The starting design is a nanobody modelled against an HxlR-type helix-turn-helix protein.

Target: MNAVAGFAPNVLAAECPSRQVLKHLTSQWGVLVMLALRDGTQRFSALRRRIGGVSERMLAQTLQVLEADGLVLRVAYPVVPPHVDYALTPLGMAAAQRVAELTGWIEAHLPELLAARG

Starting nanobody: QVQLQESGGGLVQAGGSLRLSCAVSGSTSNIKILDWYRQAPGKQRELVASLILEYHKTYADSVKGRFTITRDNAKNTVYLQMNSLKPEDTAVYYCHAAEYYGGGSGKTINYWGQGTQVTVSS

Computed backbone of the complex, before any changes:
Amino acid sequence: MNAVAGFAPNVLAAECPSRQVLKHLTSQWGVLVMLALRDGTQRFSALRRRIGGVSERMLAQTLQVLEADGLVLRVAYPVVPPHVDYALTPLGMAAAQRVAELTGWIEAHLPELLAARG
Amino acid sequence: QVQLQESGGGLVQAGGSLRLSCAVSGSTSNIKILDWYRQAPGKQRELVASLILEYHKTYADSVKGRFTITRDNAKNTVYLQMNSLKPEDTAVYYCHAAEYYGGGSGKTINYWGQGTQVTVSS
Repeated sequence: MNAVAGFAPNVLAAECPSRQVLKHLTSQWGVLVMLALRDGTQRFSALRRRIGGVSERMLAQTLQVLEADGLVLRVAYPVVPPHVDYALTPLGMAAAQRVAELTGWIEAHLPELLAARG
Repeated sequence: QVQLQESGGGLVQAGGSLRLSCAVSGSTSNIKILDWYRQAPGKQRELVASLILEYHKTYADSVKGRFTITRDNAKNTVYLQMNSLKPEDTAVYYCHAAEYYGGGSGKTINYWGQGTQVTVSS
């Protein structure tokens, strides 16, 4: 489902490529990486420290997927010793804003949501 | 091809200010990073400030709150405003640009200016 094929994207359609982007953005670690990177560029170790419970392997896989989607840029500085930062692309920042709106709503309504559970 | 030319260096007393300029010319559409490095005598080159994807700014801890990186897109020029200068800021300052291919996971090409001397006297 894309403009090249003449179809409008539709996340409710099982075959639409938008499903993969949705999966990556709404994954447990994808949401948290996008939120953490809203504050600016972060080193891998800083992201791992901020995102409680994520393993090195899962964080690396999540960053790789988000980079492949064009949402994250991996910045390798030409210094000795080398170091790497991760940053949201302009498209990634726009997506992260939408993620932050969802998580912000959950946080703002958490007492009501927990009360509904009994 | 990308060419970088720094200007604005000089001698300044401690506590003073300077603004460095880096004129960027050539084919700039794939430039993802514009930043400033410095190298003091006998030291390795270190990152001072970076402008990533035209909006993320990051600074070395030693310059936070004193230095500001900005870009003027109309003039295709990157600036480093340096305030509250200290003798330890004495160095050759280099403008640097990075082109990215393959969505950021592919090849990078690094371009360097020739450098401009900043000397801060006590």

Numbering runs sequentially along each chain, not by an antibody scheme. All structures and binding outcomes here are computed predictions, not experimental measurements.

The nanobody lies across the target's strands and neighbouring loops. Its framework residues Y37, R45, L47 and W112 meet the target's Y77–V79 stretch, while I33 in CDR1 and Y100 in CDR3 cover target V75 and L73. CDR2 spans target T41 and A87–M93. Each round mutates the parent, the best nanobody so far, and mutations carry forward only when they improve on it.

## Round 1: I33W and Y100F

I33 rests on target V75, while Y100 touches target L73 and hydrogen-bonds to the A76 backbone. The double mutant scores far below the parent and has no reliable pose. Tryptophan may crowd the strand, and phenylalanine lacks tyrosine's hydrogen-bonding hydroxyl; either could be responsible.

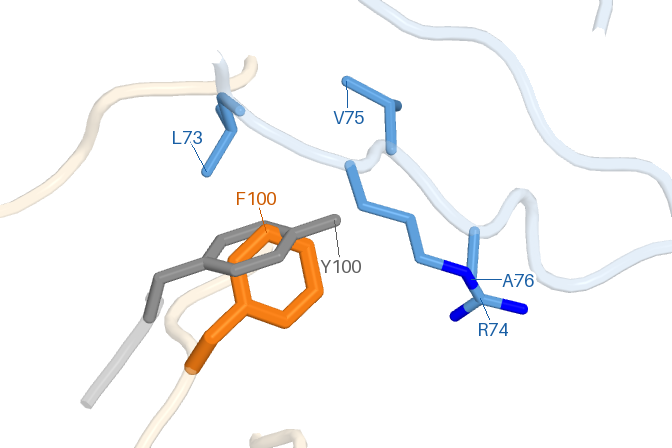
Y100F overlaid on the parent's pose near target L73–A76, with the old side chain gray, the new one orange and target residues blue. Here and below, any dashes link polar atoms that lie close in one sampled model; the description keeps to bonds found in a majority of the models.

## Round 2: I52L and Y55R

I52 contacts target T41 and V75. Y55 lies against target T89, P90 and M93 and hydrogen-bonds to the backbone of L88 and T89. Predicted binding is much weaker, with no dependable placement. Arginine's charge may suit this largely nonpolar patch poorly, though the reshaped position 52 could contribute.

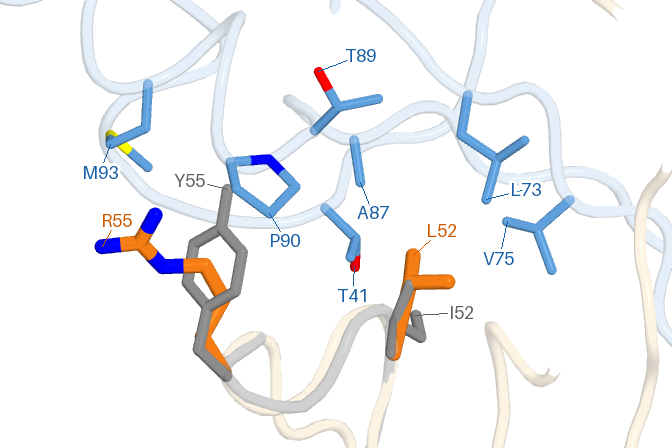
I52L and Y55R near target T41, V75, P90 and M93.

## Round 3: D35T and L53F

D35 only grazes target Y77, and L53 sits on target L73 and T89. This variant is a better predicted binder and becomes the parent. F53 keeps both contacts and adds target P90. T35 settles against target Y77, as do binder Y37 and S50; I33 gains target L73, while H96 leaves P78. Removing a charge beside an aromatic ring and covering more nonpolar surface could both help.

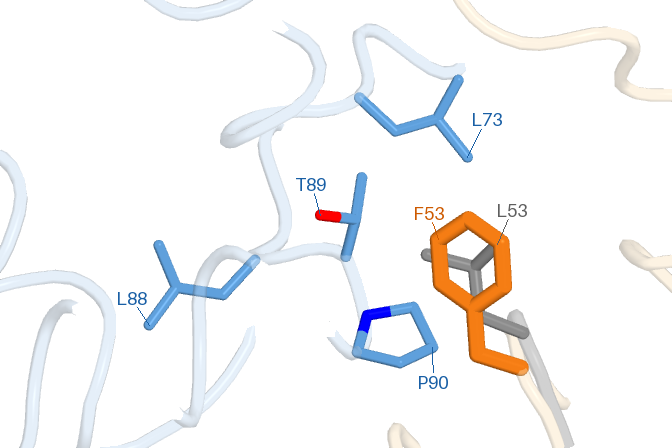
L53F beside target L73, T89 and P90.

## Round 4: Y55W and G104E

Y55 now leans on target P90 and M93, and G104 in CDR3 shares a backbone hydrogen bond with target E67. The result is greatly inferior by the score, and its binding mode is uncertain. Tryptophan may be too bulky, or the new glutamate may repel E67.

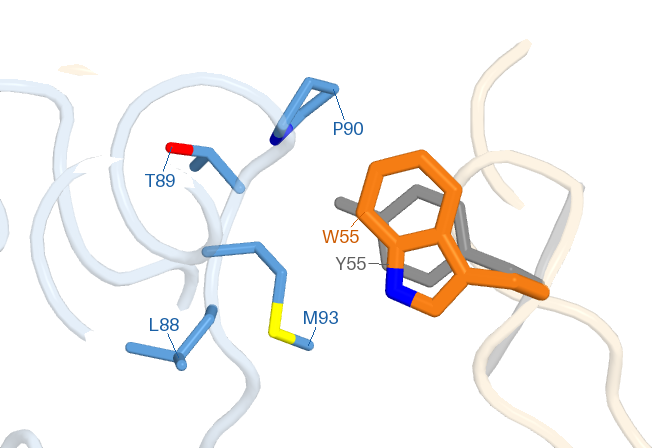
Y55W near target T89, P90 and M93.

## Round 5: G104H

The same glycine, backbone-bonded to target E67, changes alone. The variant scores about level with the parent. Histidine trades the hydrogen bond for packing against target E67 and A68, apparently an even exchange, so this position can accommodate a side chain.

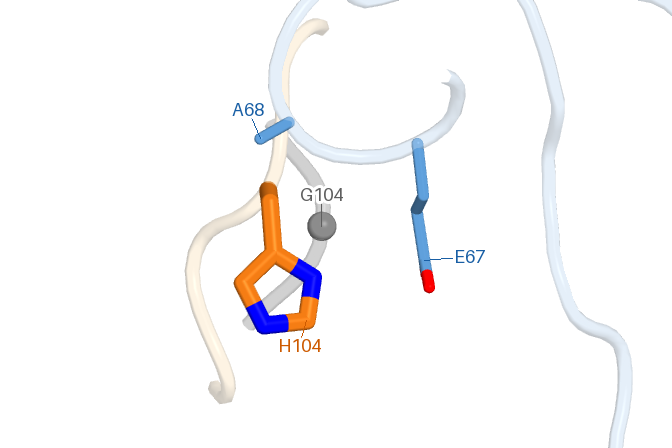
G104H beside target E67 and A68.

## Round 6: Y55I

The tyrosine on target P90 and M93 gives way to a smaller, branched residue. The mutant is predicted to bind more tightly and is the new parent. I55 retains only P90, and binder I52 loses target V75. The contacts do not explain the gain, though a compact nonpolar group may fit the helix's start more comfortably.

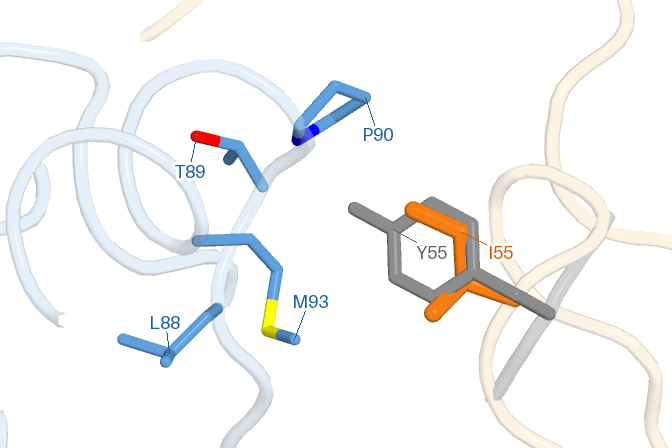
Y55I near target P90 and M93.

## Round 7: S50I and F53D

S50 touches target Y77, and F53 covers target L73, T89 and P90. The pair makes a far poorer predicted binder, without a convincing pose. Aspartate would be costly to bury against leucine and proline, and isoleucine may crowd Y77.

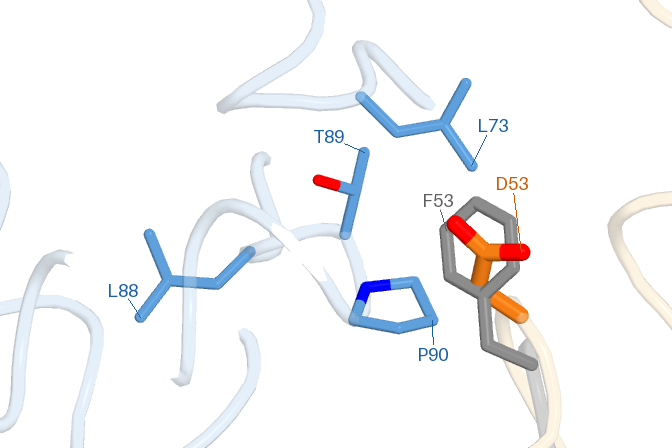
F53D beside target L73, T89 and P90.

## Round 8: I33L and G103P

I33 contacts target L73 and V75, while G103 brushes target E67, A68 and G70. The variant scores far below the parent. L33 holds V75 but swaps L73 for Y77, and P103 meets A68. Despite new contacts elsewhere, binder T35 and Y37 lose target Y77, and H56 loses A87. Leucine may disturb the packing around Y77, or proline may constrain CDR3 unfavorably.

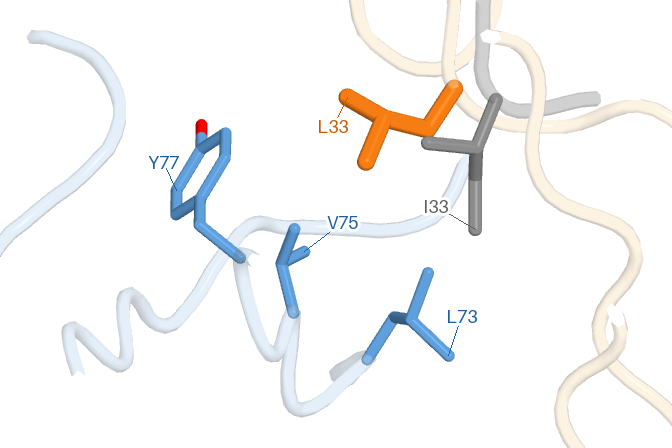
I33L among target L73, V75 and Y77.

## Round 9: I52M and F53Q

I52 now barely reaches target T41, L73, V75 and Y77, whereas F53 lies on L73, T89 and P90. Modelled binding is much weaker, and no trustworthy pose emerges. A polar residue at 53 again plausibly spoils the nonpolar packing, although methionine's share is unknown.

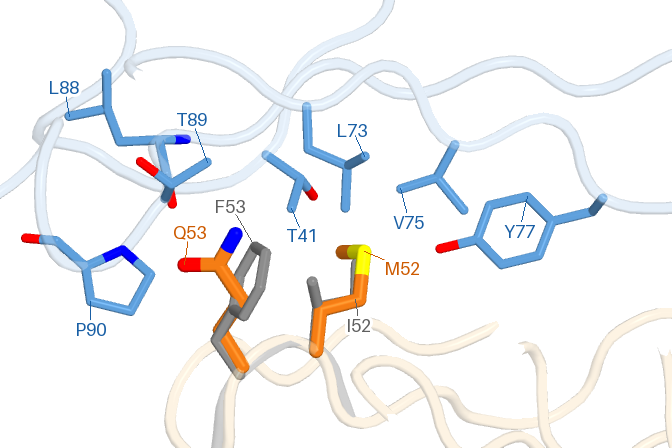
I52M and F53Q overlaid on the parent's pose near target L73, V75, T89 and P90.

## Round 10: I33Y and F53L

I33 covers target L73 and V75, and F53 covers L73, T89 and P90. By the score the variant is far inferior, with its placement unresolved. The starting design docks with L53, so suspicion falls on tyrosine, which, like tryptophan, may be too large for position 33.

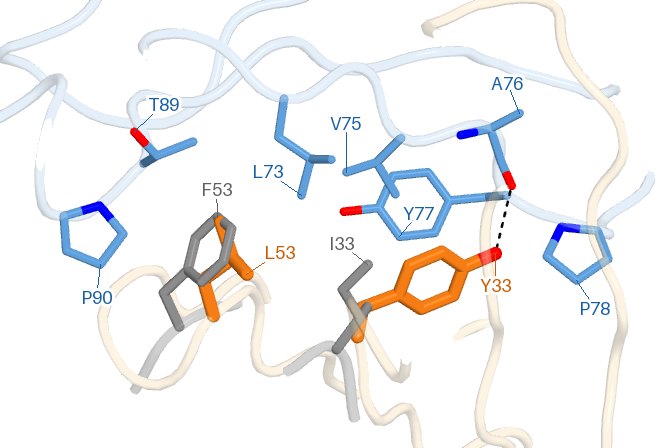
I33Y and F53L near target L73, V75, T89 and P90.

## Round 11: I55Q and H56E

I55 touches target P90. H56 contacts target T41 and A87 and hydrogen-bonds to the L88 backbone. This is a poorer predicted binder. Q55 finds no stable partner, and E56 turns to target G40 and T41, hydrogen-bonding to the latter. Binder T35, Y37 and S50 all lose target Y77. The new polar contacts seem not to repay the lost packing and L88 bond.

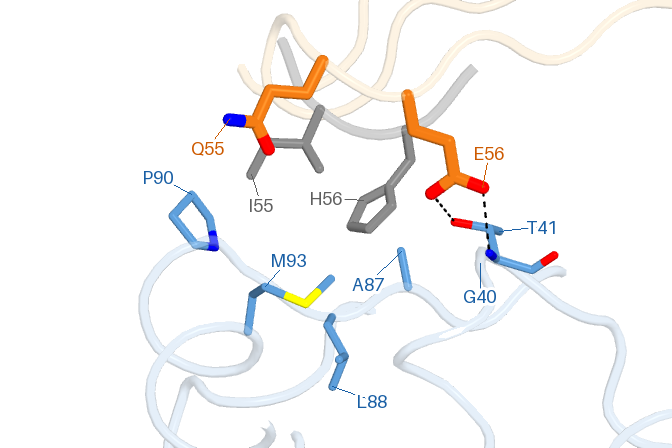
I55Q and H56E near target G40, T41, A87, L88 and P90.

## Round 12: T35S and I52L

T35 rests against target Y77, while I52 only skims T41, L73, V75 and Y77. The mutant scores below the parent. L52 gains target V75, but S35 and binder Y37 no longer hold Y77, suggesting that threonine's methyl group matters. Since L52 permits a pose here, arginine looks the likelier culprit in round 2.

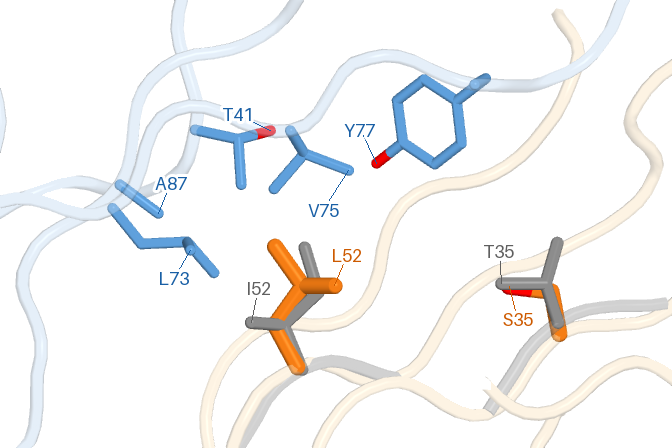
T35S and I52L near target V75 and Y77.

## Round 13: K57T and T58N

K57 has no lasting target contact, and T58 hydrogen-bonds to target T41. Predicted binding is essentially unchanged. T57 also stays free, N58 both bonds to and packs against T41, and binder Y37 loses target Y77. Preserving the hydrogen bond may explain the tolerance.

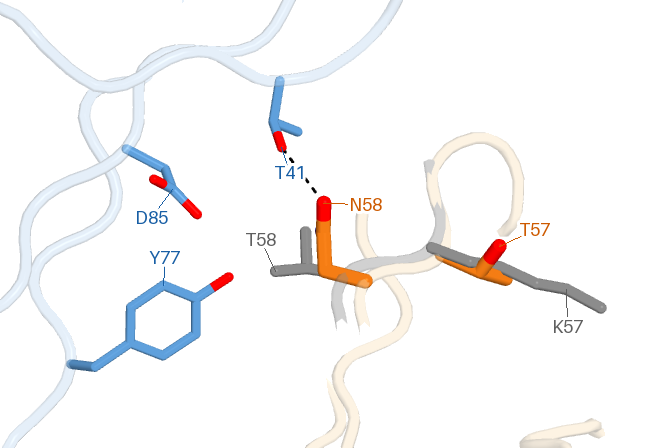
K57T and T58N near target T41, Y77 and D85.

## Round 14: I52W and T58E

I52 lightly touches target T41, L73, V75 and Y77, and T58 supplies the bond to T41. The variant is predicted to bind far more weakly and cannot be placed with confidence. Light contact need not mean room for tryptophan, and glutamate may be repelled by nearby target D85.

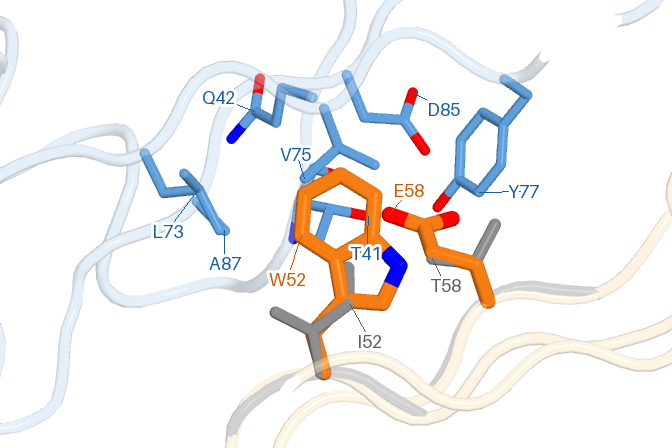
I52W and T58E overlaid on the parent's pose near target T41, V75 and D85.

## Round 15: T58N

The threonine bonded to target T41 now changes alone. The score is about the same as the parent's. N58 keeps the bond and adds packing on T41, while binder I52 picks up target A87. Either small, neutral polar residue seems to serve.

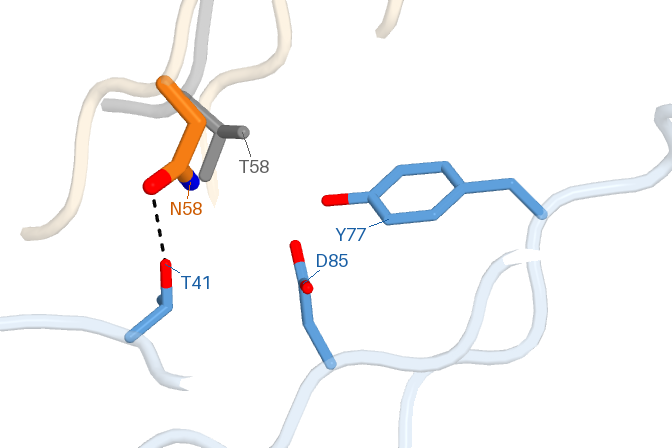
T58N near target T41, Y77 and D85.

## Round 16: I33V and A98M

I33 lies on target L73 and V75, while A98 in CDR3 makes no consistent contact. The combination is superior by the score and becomes the parent. V33 keeps only V75, which M98 now also reaches. Binder K32 gains target L73, I52 gains V75 and A87, and Y37 loses Y77. The shorter valine may make room for methionine, though neither is tested alone.

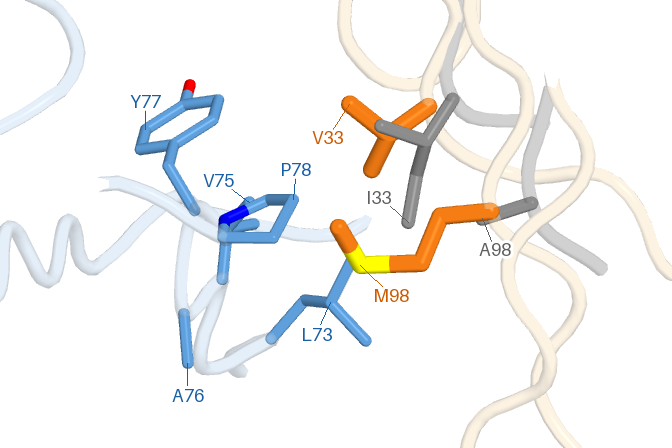
I33V and A98M near target L73, V75 and Y77.

## Round 17: K32Y and T58N

K32 leans on target L73, and T58 now simply packs against target T41. The variant scores above the parent, and both mutations are kept. Y32 stays on L73, N58 adds a hydrogen bond to T41, and binder H56 loses a contact with target M93. A ring probably covers leucine better than lysine does. T58N alone makes little difference in round 15, which points toward K32Y, although the parent has since changed.

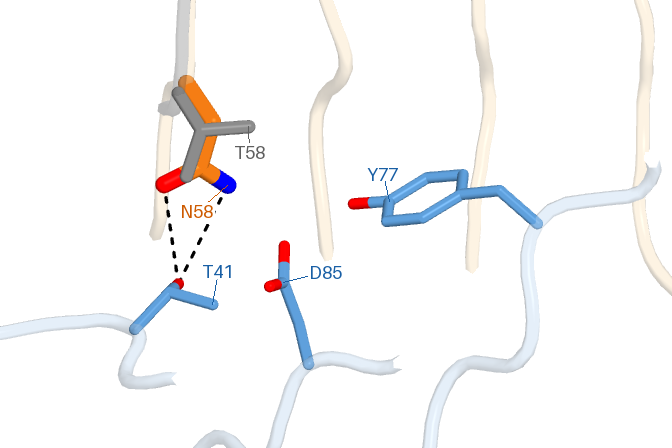
T58N beside target T41, Y77 and D85.

## What the target asks for

The best design carries K32Y, I33V, D35T, L53F, Y55I, T58N and A98M. It is a far better predicted binder than the start, with a confidently modelled interface.

Final nanobody: QVQLQESGGGLVQAGGSLRLSCAVSGSTSNIYVLTWYRQAPGKQRELVASLIFEIHKNYADSVKGRFTITRDNAKNTVYLQMNSLKPEDTAVYYCHAMEYYGGGSGKTINYWGQGTQVTVSS

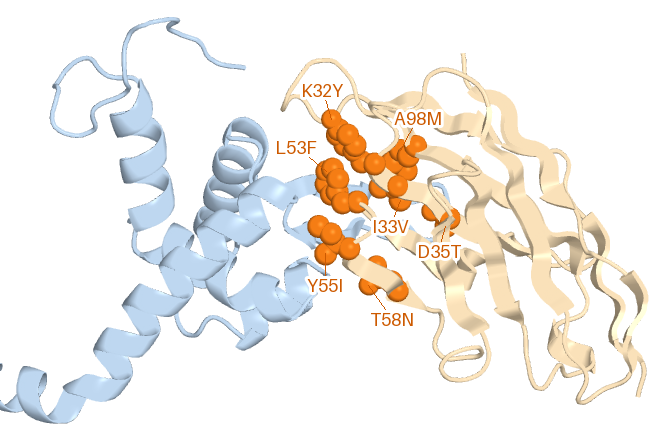
The final complex, with the target pale blue, the binder pale orange and side chains that differ from the start as orange spheres.

The predictions favor closely fitted nonpolar cover for the target's strands: binder aromatics at 32, 53 and 100 around target L73, and V33, I52 and M98 around target V75. Target P90 suits the binder's F53 and compact I55. Target Y77 is met by small, neutral T35 and S50, with framework L47, while the unchanged Y37, R45, H96 and W112 hold target P78. Hydrogen bonds run from binder H56 to the target's L88 backbone, Y100 to its R74 backbone, and N58 to T41.

The predictions disfavor large aromatics at binder positions 33 and 52, charged or amide side chains at 53 and 55, and glutamate at 56, 58 or 104. These warnings come from paired mutations, so each is tentative.